A proline at the start of a helix marks this site on the target, a nucleotidyltransferase family protein from Candidatus Saccharibacteria. A largely hydrophobic strand leads up to the proline, and the helix beyond it carries polar and positively charged side chains. All structures and outcomes here come from computation, and none has been confirmed by experiment.

Target sequence: MENREVLEVLKDFGRVYIVGSFAVYKALCIDSVQNNDIDIVVETNIAVSKIRKRLEDLGGTFVENNNHKGFRINYHGQLFDIWRIKDTDAIFEQGFERKYRNITDLISSFGFNLYQVCICVEDGMILATPEFHKYSRTQQLELINHNLSNPEYMIDKALKINKNVVAKK

Starting minibinder, 65 residues: MLKLIDETENVKVFLDEENGLILFRGKSPPKYQVFIPKEEYEEQRELMLKYAKEYTERVKEKKKQ

Computed backbone of the complex, before any changes:
């Protein structure tokens, strides 16, 4: 219930998408094995500081800045990791064109196939690449984009998620 | 703006000219779509329609459990 309060506030700034492990588990209809951060991206030109202030006014507690010029915030015991799509360095590092920074470019830029999915908060729509669909069919983890910013961490995280997906299949 | 270009029993197919994409949107909840570059449409159409149908069926089976 508290998660929806954060999402409703963020909609005031633009299009809102959930990415990362939360989106993966939801898209696969699998309950998470442990409580995870909810990774949220916002399609907006509004300053991150204004977004953060709005969530602090709602009752969120700032935790730290994140690697995408966004922030991590705690709201009633749930951690949210929030940034703007246009600030995502991975899009640039994968060689996508820089003129438009949209959700399809973002999820296509993710390294592992299992991550190439998001949830549109406005209508609950799941949006995925063909590589995510191949993962969903086969549970075979594949690295699609090889330029990972933190490869040991990202590989370990993807393997743990894949293990959970296979176990709950 | 999305333009409907095809439709099957389970899937609507849209052209997004602005972004150069084809979107395959499932009709049943939870709604989902997969996208490909429009240049790949003729080659990939049958596979994407199959993926969309299979996804819908897997979700329905999981929700029955």
């Amino acid at each position: 219930m508290e998660n929806r309060e954060v999402l409703e506030v963020l909609k005031d700034f633009g299009r809102v998408y959930i990415v990362g492990s939360f989106a993966v588990y939801k898209a696969l209809c699998i309950d998470s094995v442990q409580n995870n951060d909810i990774d949220i991206v916002v399609e907006t030109n509004i300053a991150v500081s204004k977004i953060r202030k709005r969530l602090e006014d709602l009752g969120g507690t700032f935790v730290e800045n994140n690697n995408h010029k966004g922030f991590r915030i705690n709201y009633h015991g749930q951690l949210f990791d929030i940034w703007r799509i246009k600030d995502t360095d991975a899009i640039f590092e994968q060689g996508f064109e820089r003129k438009y920074r949209n959700i399809t470019d973002l999820i296509s830029s993710f390294g592992f196939n299992l991550y190439q999915v998001c949830i549109c908060v406005e209508d609950g729509m799941i949006l995925a690449t063909p590589e995510f669909h191949k993962y969903s069919r086969t549970q075979q983890l594949e690295l699609i984009n090889h330029n990972l910013s933190n490869p040991e961490y990202m590989i370990d995280k993807a393997l743990k998620i894949n293990k959970n997906v296979v176990a709950k299949k | 703006m999305l333009k409907l270009i095809d439709e099957t029993e389970n899937v609507k197919v849209f052209l997004d000219e602005e972004n150069g994409l084809i979107l395959f949107r499932g009709k049943s909840p939870p709604k989902y779509q997969v996208f490909i570059p429009k240049e790949e449409y003729e080659e990939q159409r049958e596979l994407m329609l199959k993926y969309a149908k299979e996804y819908t069926e897997r979700v329905k089976e999981k929700k029955k459990q």

In the starting design, binder residues 31 to 35 run alongside the target strand and form backbone hydrogen bonds with its I126 and A128. The binder's helix passes the target's P130, H133 and R137 and reaches the loop at C29.

## Variant 1: position 32

The mutation is Y to N at position 32, on the binder's pairing strand, where the tyrosine rests against target I126. After this change, the binder is predicted to show a large loss in affinity relative to the starting design.

The variant cannot be placed on the target with confidence. Asparagine is smaller and less inclined to form a strand, which may matter in this particular sequence, but one contact does little to explain so large an effect. The starting design is kept.

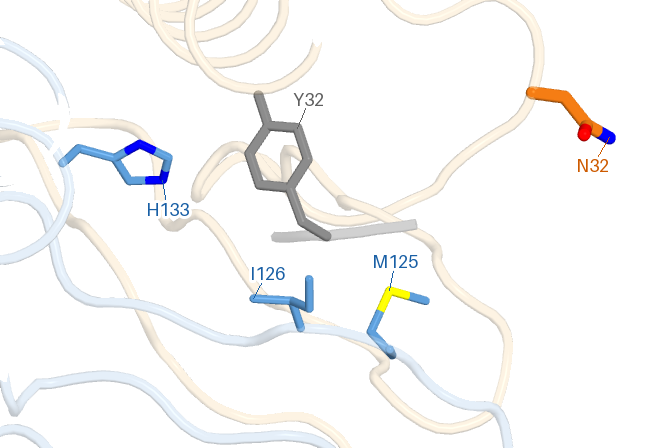
Y to N at position 32, laid onto the earlier design's pose near target M125, I126 and H133, with the old side chain gray, the new one orange and target residues blue. Each close-up shows one of several predicted models, with close polar atoms joined by dashes; the text follows the consensus of the predictions, so the two can differ.

## Variant 2: position 63

The mutation is K to R at position 63, near the end of the binder's helix, where the lysine makes no consistent contact with the target. The variant is predicted to associate more readily than the starting design.

The arginine only grazes target C29, while binder Y55 gains a contact with target A27. The helix may settle a little closer to this part of the site, though the evidence is thin. R63 is carried forward.

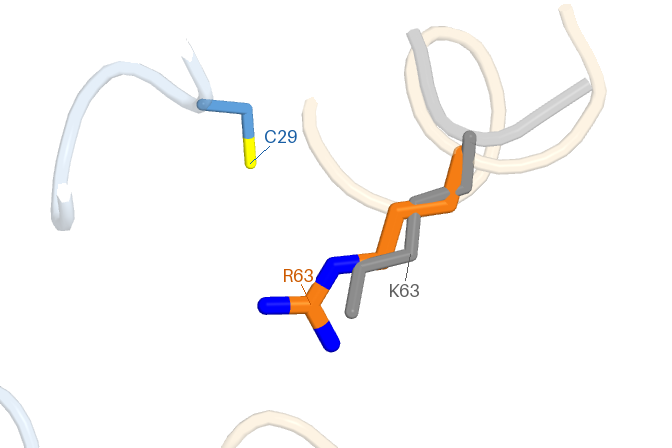
K to R at position 63, shown with target C29.

## Variant 3: position 35

This variant is built from the best design so far by changing F to Y at position 35. The phenylalanine, on the pairing strand, nestles among target T104, I107, L127, A128 and T129, and its backbone hydrogen-bonds to A128. The variant is predicted to be much the weaker binder.

No reliable complex emerges. Tyrosine adds only a hydroxyl, so the likely explanation is a closely fitted, mostly nonpolar pocket with no room or partner for that group. F35 stays.

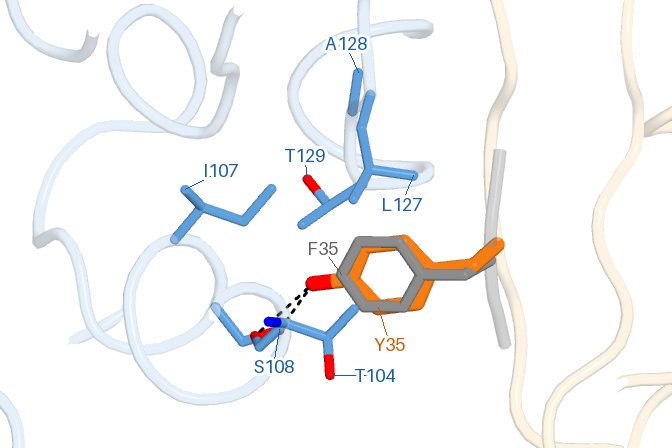
F to Y at position 35, among target T104, I107, S108, L127, A128 and T129.

## Variant 4: positions 54 and 59

The binder's helix takes E to A at position 54 and V to L at position 59. E54 forms a salt bridge with target R137, and V59 lies against target C29. With these mutations, the binder is expected to bind less tightly than the best design so far.

L59 still meets C29, but A54 hardly reaches R137. Binder Y55 trades its packing with target A27 for S136, and the backbone of binder A52 gains a hydrogen bond to target H133. The missing salt bridge is a plausible cause, although the mutations are not tested separately. Neither is kept.

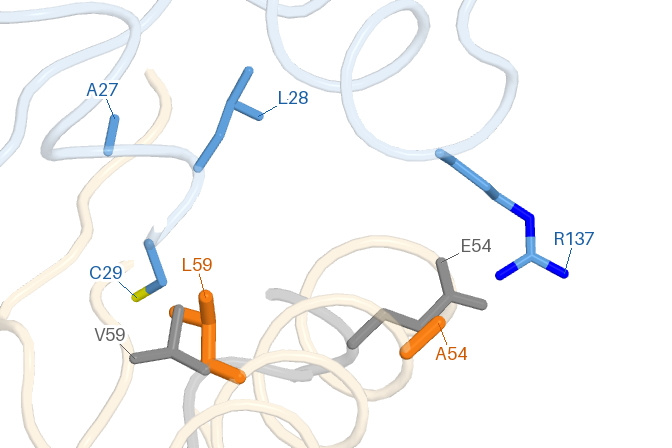
E to A at position 54 and V to L at position 59, with target A27, L28, C29 and R137.

## Variant 5: positions 21 and 35

Here L to S at position 21 accompanies F to Y at position 35. L21, on a neighboring binder strand, touches target T104, which also borders the pocket holding F35. After both mutations, predicted affinity falls far below that of the best design so far.

The modelled placement is again unreliable. Y35 has this effect alone, so the result shows only that the smaller, polar S21 does not compensate for it. Both are dropped.

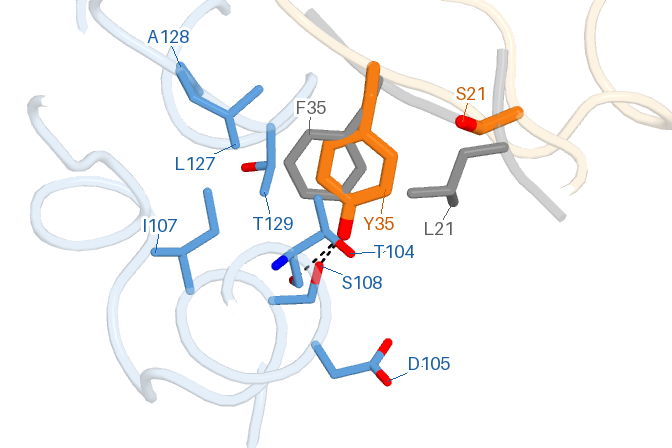
L to S at position 21 and F to Y at position 35, with target T104, D105, I107, S108, L127, A128 and T129.

## Variant 6: position 26

The mutation is G to A at position 26, in the same binder strand as L21. The glycine has no regular contact with the target. This variant is predicted to associate far more readily than the best design so far.

The alanine does not engage the target either, and the only added contact is between binder K31 and target G124. Alanine restricts the backbone more than glycine does, so it may steady the strand that supports the binding edge. The contacts alone do not account for the gain. A26 is carried forward.

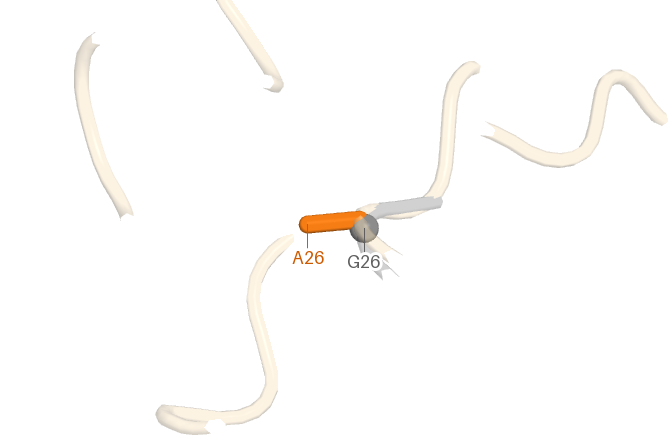
G to A at position 26, with no target residue close enough to be drawn.

## Variant 7: positions 31 and 33

This variant changes K to V at position 31 and Q to L at position 33. K31, in the loop before the pairing strand, hydrogen-bonds to the backbone of target D123 and touches G124 and M125. Q33 lies over target M125 and L127, and the backbones of both binder residues bond to the target strand. The variant is predicted to be a far weaker binder than the best design so far.

It has no dependable position on the target. Extra hydrophobic surface might seem suited to M125 and L127, but these branched side chains may fit less well than the flexible polar ones. Either mutation could be responsible, and neither is kept.

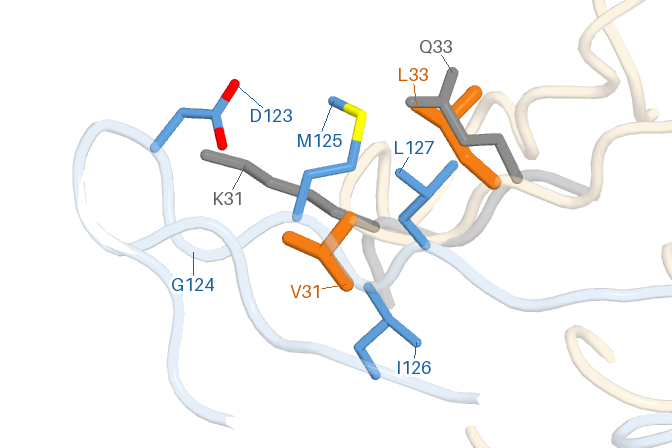
K to V at position 31 and Q to L at position 33, beside target D123, G124, M125, I126 and L127.

## Variant 8: position 31

The mutation is K to P at position 31, replacing the lysine that reaches target D123, G124 and M125. With proline here, the binder is expected to bind about as tightly as the best design so far.

P31 gives up D123 and G124 but keeps the M125 contact and the backbone hydrogen bond with I126, presumably through its carbonyl. The lysine's longer reach therefore seems dispensable, or is offset by a stiffer loop. Without a gain, K31 remains.

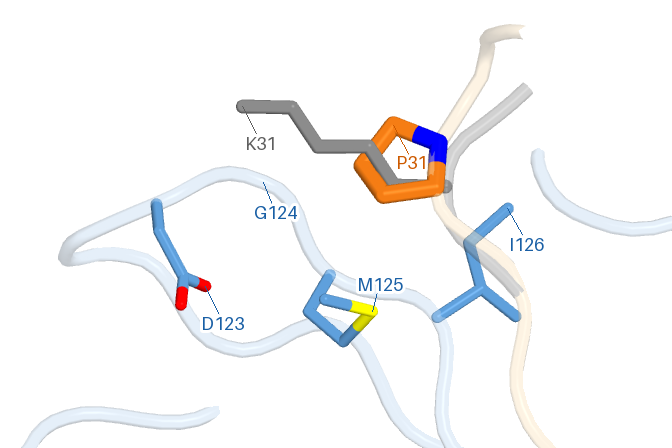
K to P at position 31, beside target D123, G124, M125 and I126.

## Variant 9: position 34

The mutation is V to Y at position 34, where the valine on the pairing strand sits against target P130. After this change, the binder is predicted to lose a great deal of affinity relative to the best design so far.

The tyrosine touches target A128 and H133 instead. Binder Y51 loses its contacts with target P130 and K134, and binder N19 loses a hydrogen bond to target N102. The ring probably crowds the space between the binder's strand and helix, disturbing both. V34 stays.

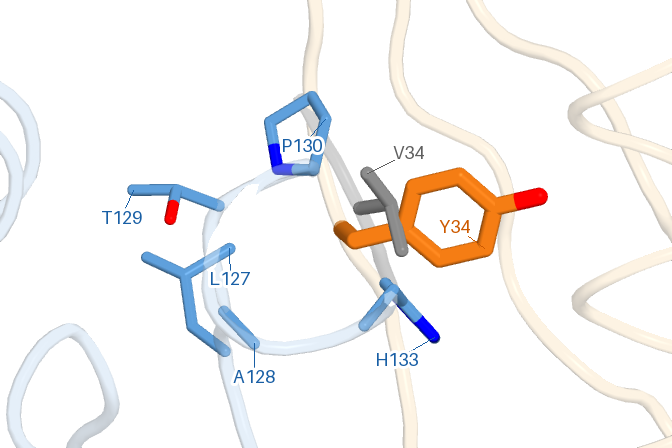
V to Y at position 34, with target L127, A128, T129, P130 and H133.

## Variant 10: positions 32 and 33

This variant combines Y to N at position 32 with Q to Y at position 33. By now Y32 touches target I126 and A128 and hydrogen-bonds to H133, while Q33 covers target M125 and L127. The pair is predicted to make the binder associate far less readily than the best design so far.

No trustworthy arrangement is found. The result resembles that of N32 alone in the starting design, so the bulky Y33 cannot be singled out. Both mutations are discarded.

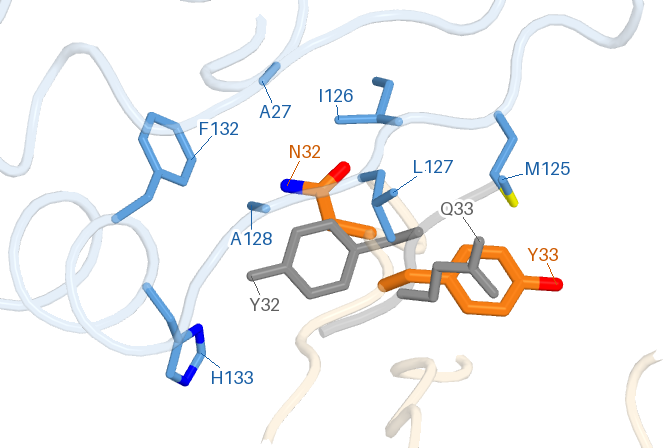
Y to N at position 32 and Q to Y at position 33, with target A27, M125, I126, L127, A128, F132 and H133.

## Variant 11: position 32

This variant changes Y to I at position 32, removing the side chain that meets target I126, A128 and H133. It is predicted to be neither appreciably stronger nor weaker than the best design so far.

I32 touches I126 and H133 without the hydrogen bond, and binder V34 and Y55 also close in on H133. Meanwhile, binder K31 loses target D123 and G124, and binder Q33 loses target L127. These shifts may cancel, and they suggest that the aromatic ring is not essential. Y32 is retained.

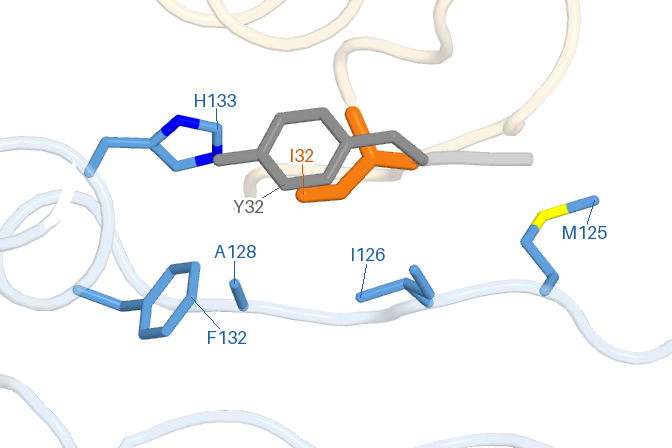
Y to I at position 32, with target M125, I126, A128, F132 and H133.

## Variant 12: position 35

The mutation is F to L at position 35, in the pocket formed by target T104, I107 and L127 through T129. With leucine, the binder is expected to bind much less tightly than the best design so far.

The complex can no longer be modelled with confidence. Leucine is nonpolar, but smaller than phenylalanine and not flat. Taken with the tyrosine result, this suggests that the pocket selects for shape as well as hydrophobicity. F35 stays.

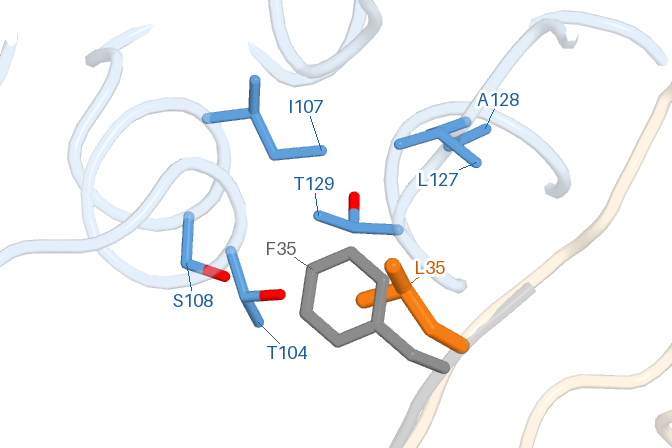
F to L at position 35, among target T104, I107, S108, L127, A128 and T129.

## Variant 13: positions 49 and 58

The binder's helix takes L to I at position 49 and R to M at position 58. L49 has no persistent target contact. R58 hydrogen-bonds to target S136 but also lies against target R137, another positive charge. After these mutations, the binder shows a predicted gain in affinity over the best design so far.

I49 remains out of contact, and M58 just brushes target A27. Binder V34 gains target T129, and binder K50 is no longer close to R137. Relief of charge repulsion may outweigh the lost hydrogen bond, though I49 could contribute through the fold. Both are carried forward.

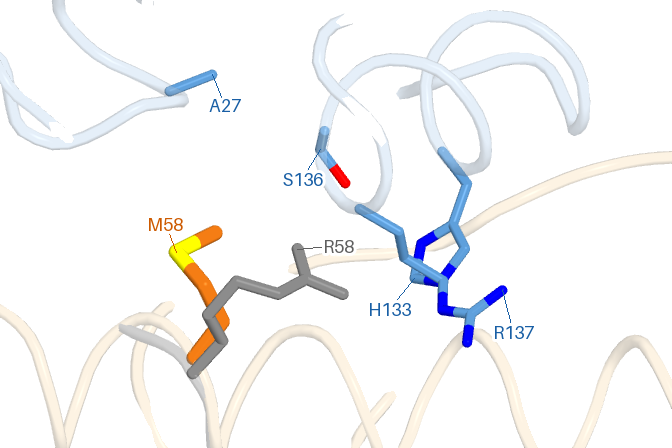
R to M at position 58, with target A27, H133, S136 and R137.

## Variant 14: positions 32 and 33

This variant pairs Y to N at position 32 with Q to E at position 33. Y32 contacts target I126, A128 and H133, and Q33 lies over target M125 and L127. It is predicted to associate more readily than the best design so far.

N32 keeps only I126. E33 loses L127 but retains M125 and the backbone bonds to I126 and A128. Binder V34 gains target H133, binder Y51 shifts from target K134 toward R137, and binder K50 returns near R137.

These contacts offer no clear explanation, and E33 forms no salt bridge. Since N32 appears in two earlier variants with large predicted losses, its effect seems to depend on context, either E33 or the mutations accumulated since. Both mutations are carried forward.

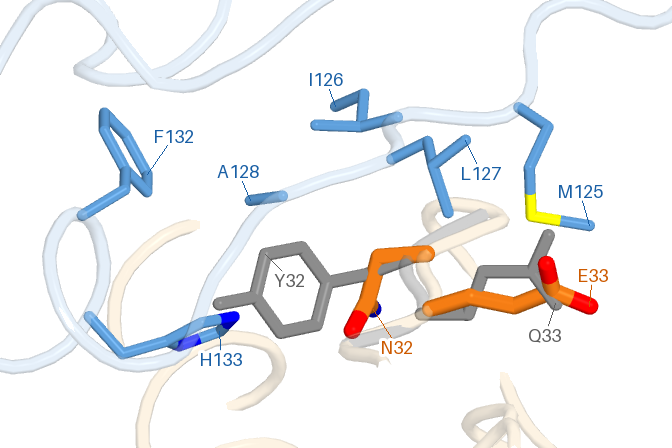
Y to N at position 32 and Q to E at position 33, with target M125, I126, L127, A128, F132 and H133.

## Variant 15: position 36

This variant changes I to A at position 36, where the isoleucine on the pairing strand leans on target P130. It is predicted to be a much weaker binder than the best design so far.

Its position on the target becomes uncertain. Alanine is probably too short to cover the proline ring, and it may also weaken the binder's own packing. I36 stays.

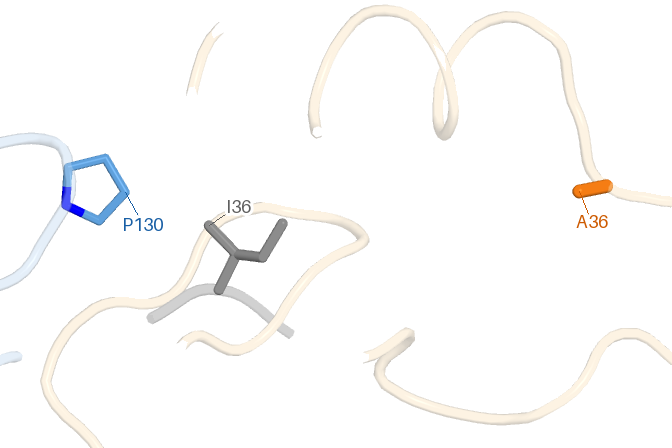
I to A at position 36, laid onto the earlier design's pose beside target P130.

## Variant 16: positions 54 and 59

The mutations are E to W at position 54 and V to L at position 59. E54 forms the salt bridge with target R137, and V59 touches target C29. With both, the binder is expected to bind about as tightly as the best design so far.

W54 lies against target S136 and R137, while L59 makes only glancing contact with target A27, C29 and I126. Binder E33 regains target L127, but binder N32 and Y55 lose their packing with target I126 and A27, respectively. An aromatic ring against arginine may substitute for the salt bridge in a way alanine cannot. Neither mutation is adopted.

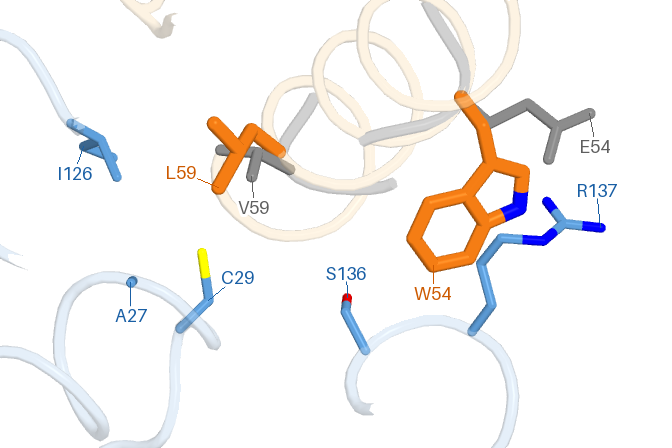
E to W at position 54 and V to L at position 59, with target A27, C29, I126, S136 and R137.

## The resulting design

Variant 14 is the best overall, carrying A26, N32, E33, I49, M58 and R63. Its modelled interface is confident, and it is predicted to bind far more strongly than the starting design.

Final sequence: MLKLIDETENVKVFLDEENGLILFRAKSPPKNEVFIPKEEYEEQRELMIKYAKEYTEMVKEKRKQ

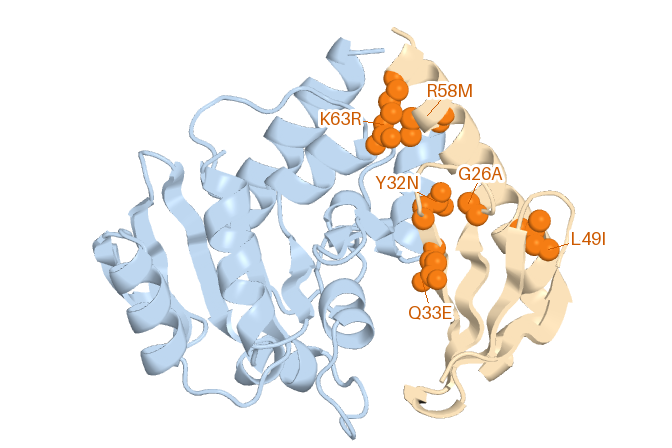
The whole final complex, with the target pale blue, the binder pale orange and the side chains that differ from the start as orange spheres.

## What this target wants

The predictions favor a binder strand that pairs with the backbone of target I126 and A128 and places phenylalanine at position 35, in the pocket by target I107 and L127. Around target P130, they favor a compact valine at binder position 34 and a full-sized hydrophobic side chain at 36. Alanine is preferred to glycine at position 26, behind the interface.

Binder position 31 accepts lysine or proline. Position 32 accepts tyrosine or isoleucine, with asparagine favored only in the late design alongside E33. Position 33 fares best with glutamine or glutamate, though the alternatives appear only in double mutants.

On the binder's helix, Y51 and Y55 flank target H133 and are never varied. The predictions favor glutamate or tryptophan at position 54 facing target R137, arginine at 63, and a neutral residue at 58, tested only together with I49. They argue against tyrosine or leucine at 35, a bulky ring at 34, trimming 36 to alanine, and probably extra positive charge beside target R137.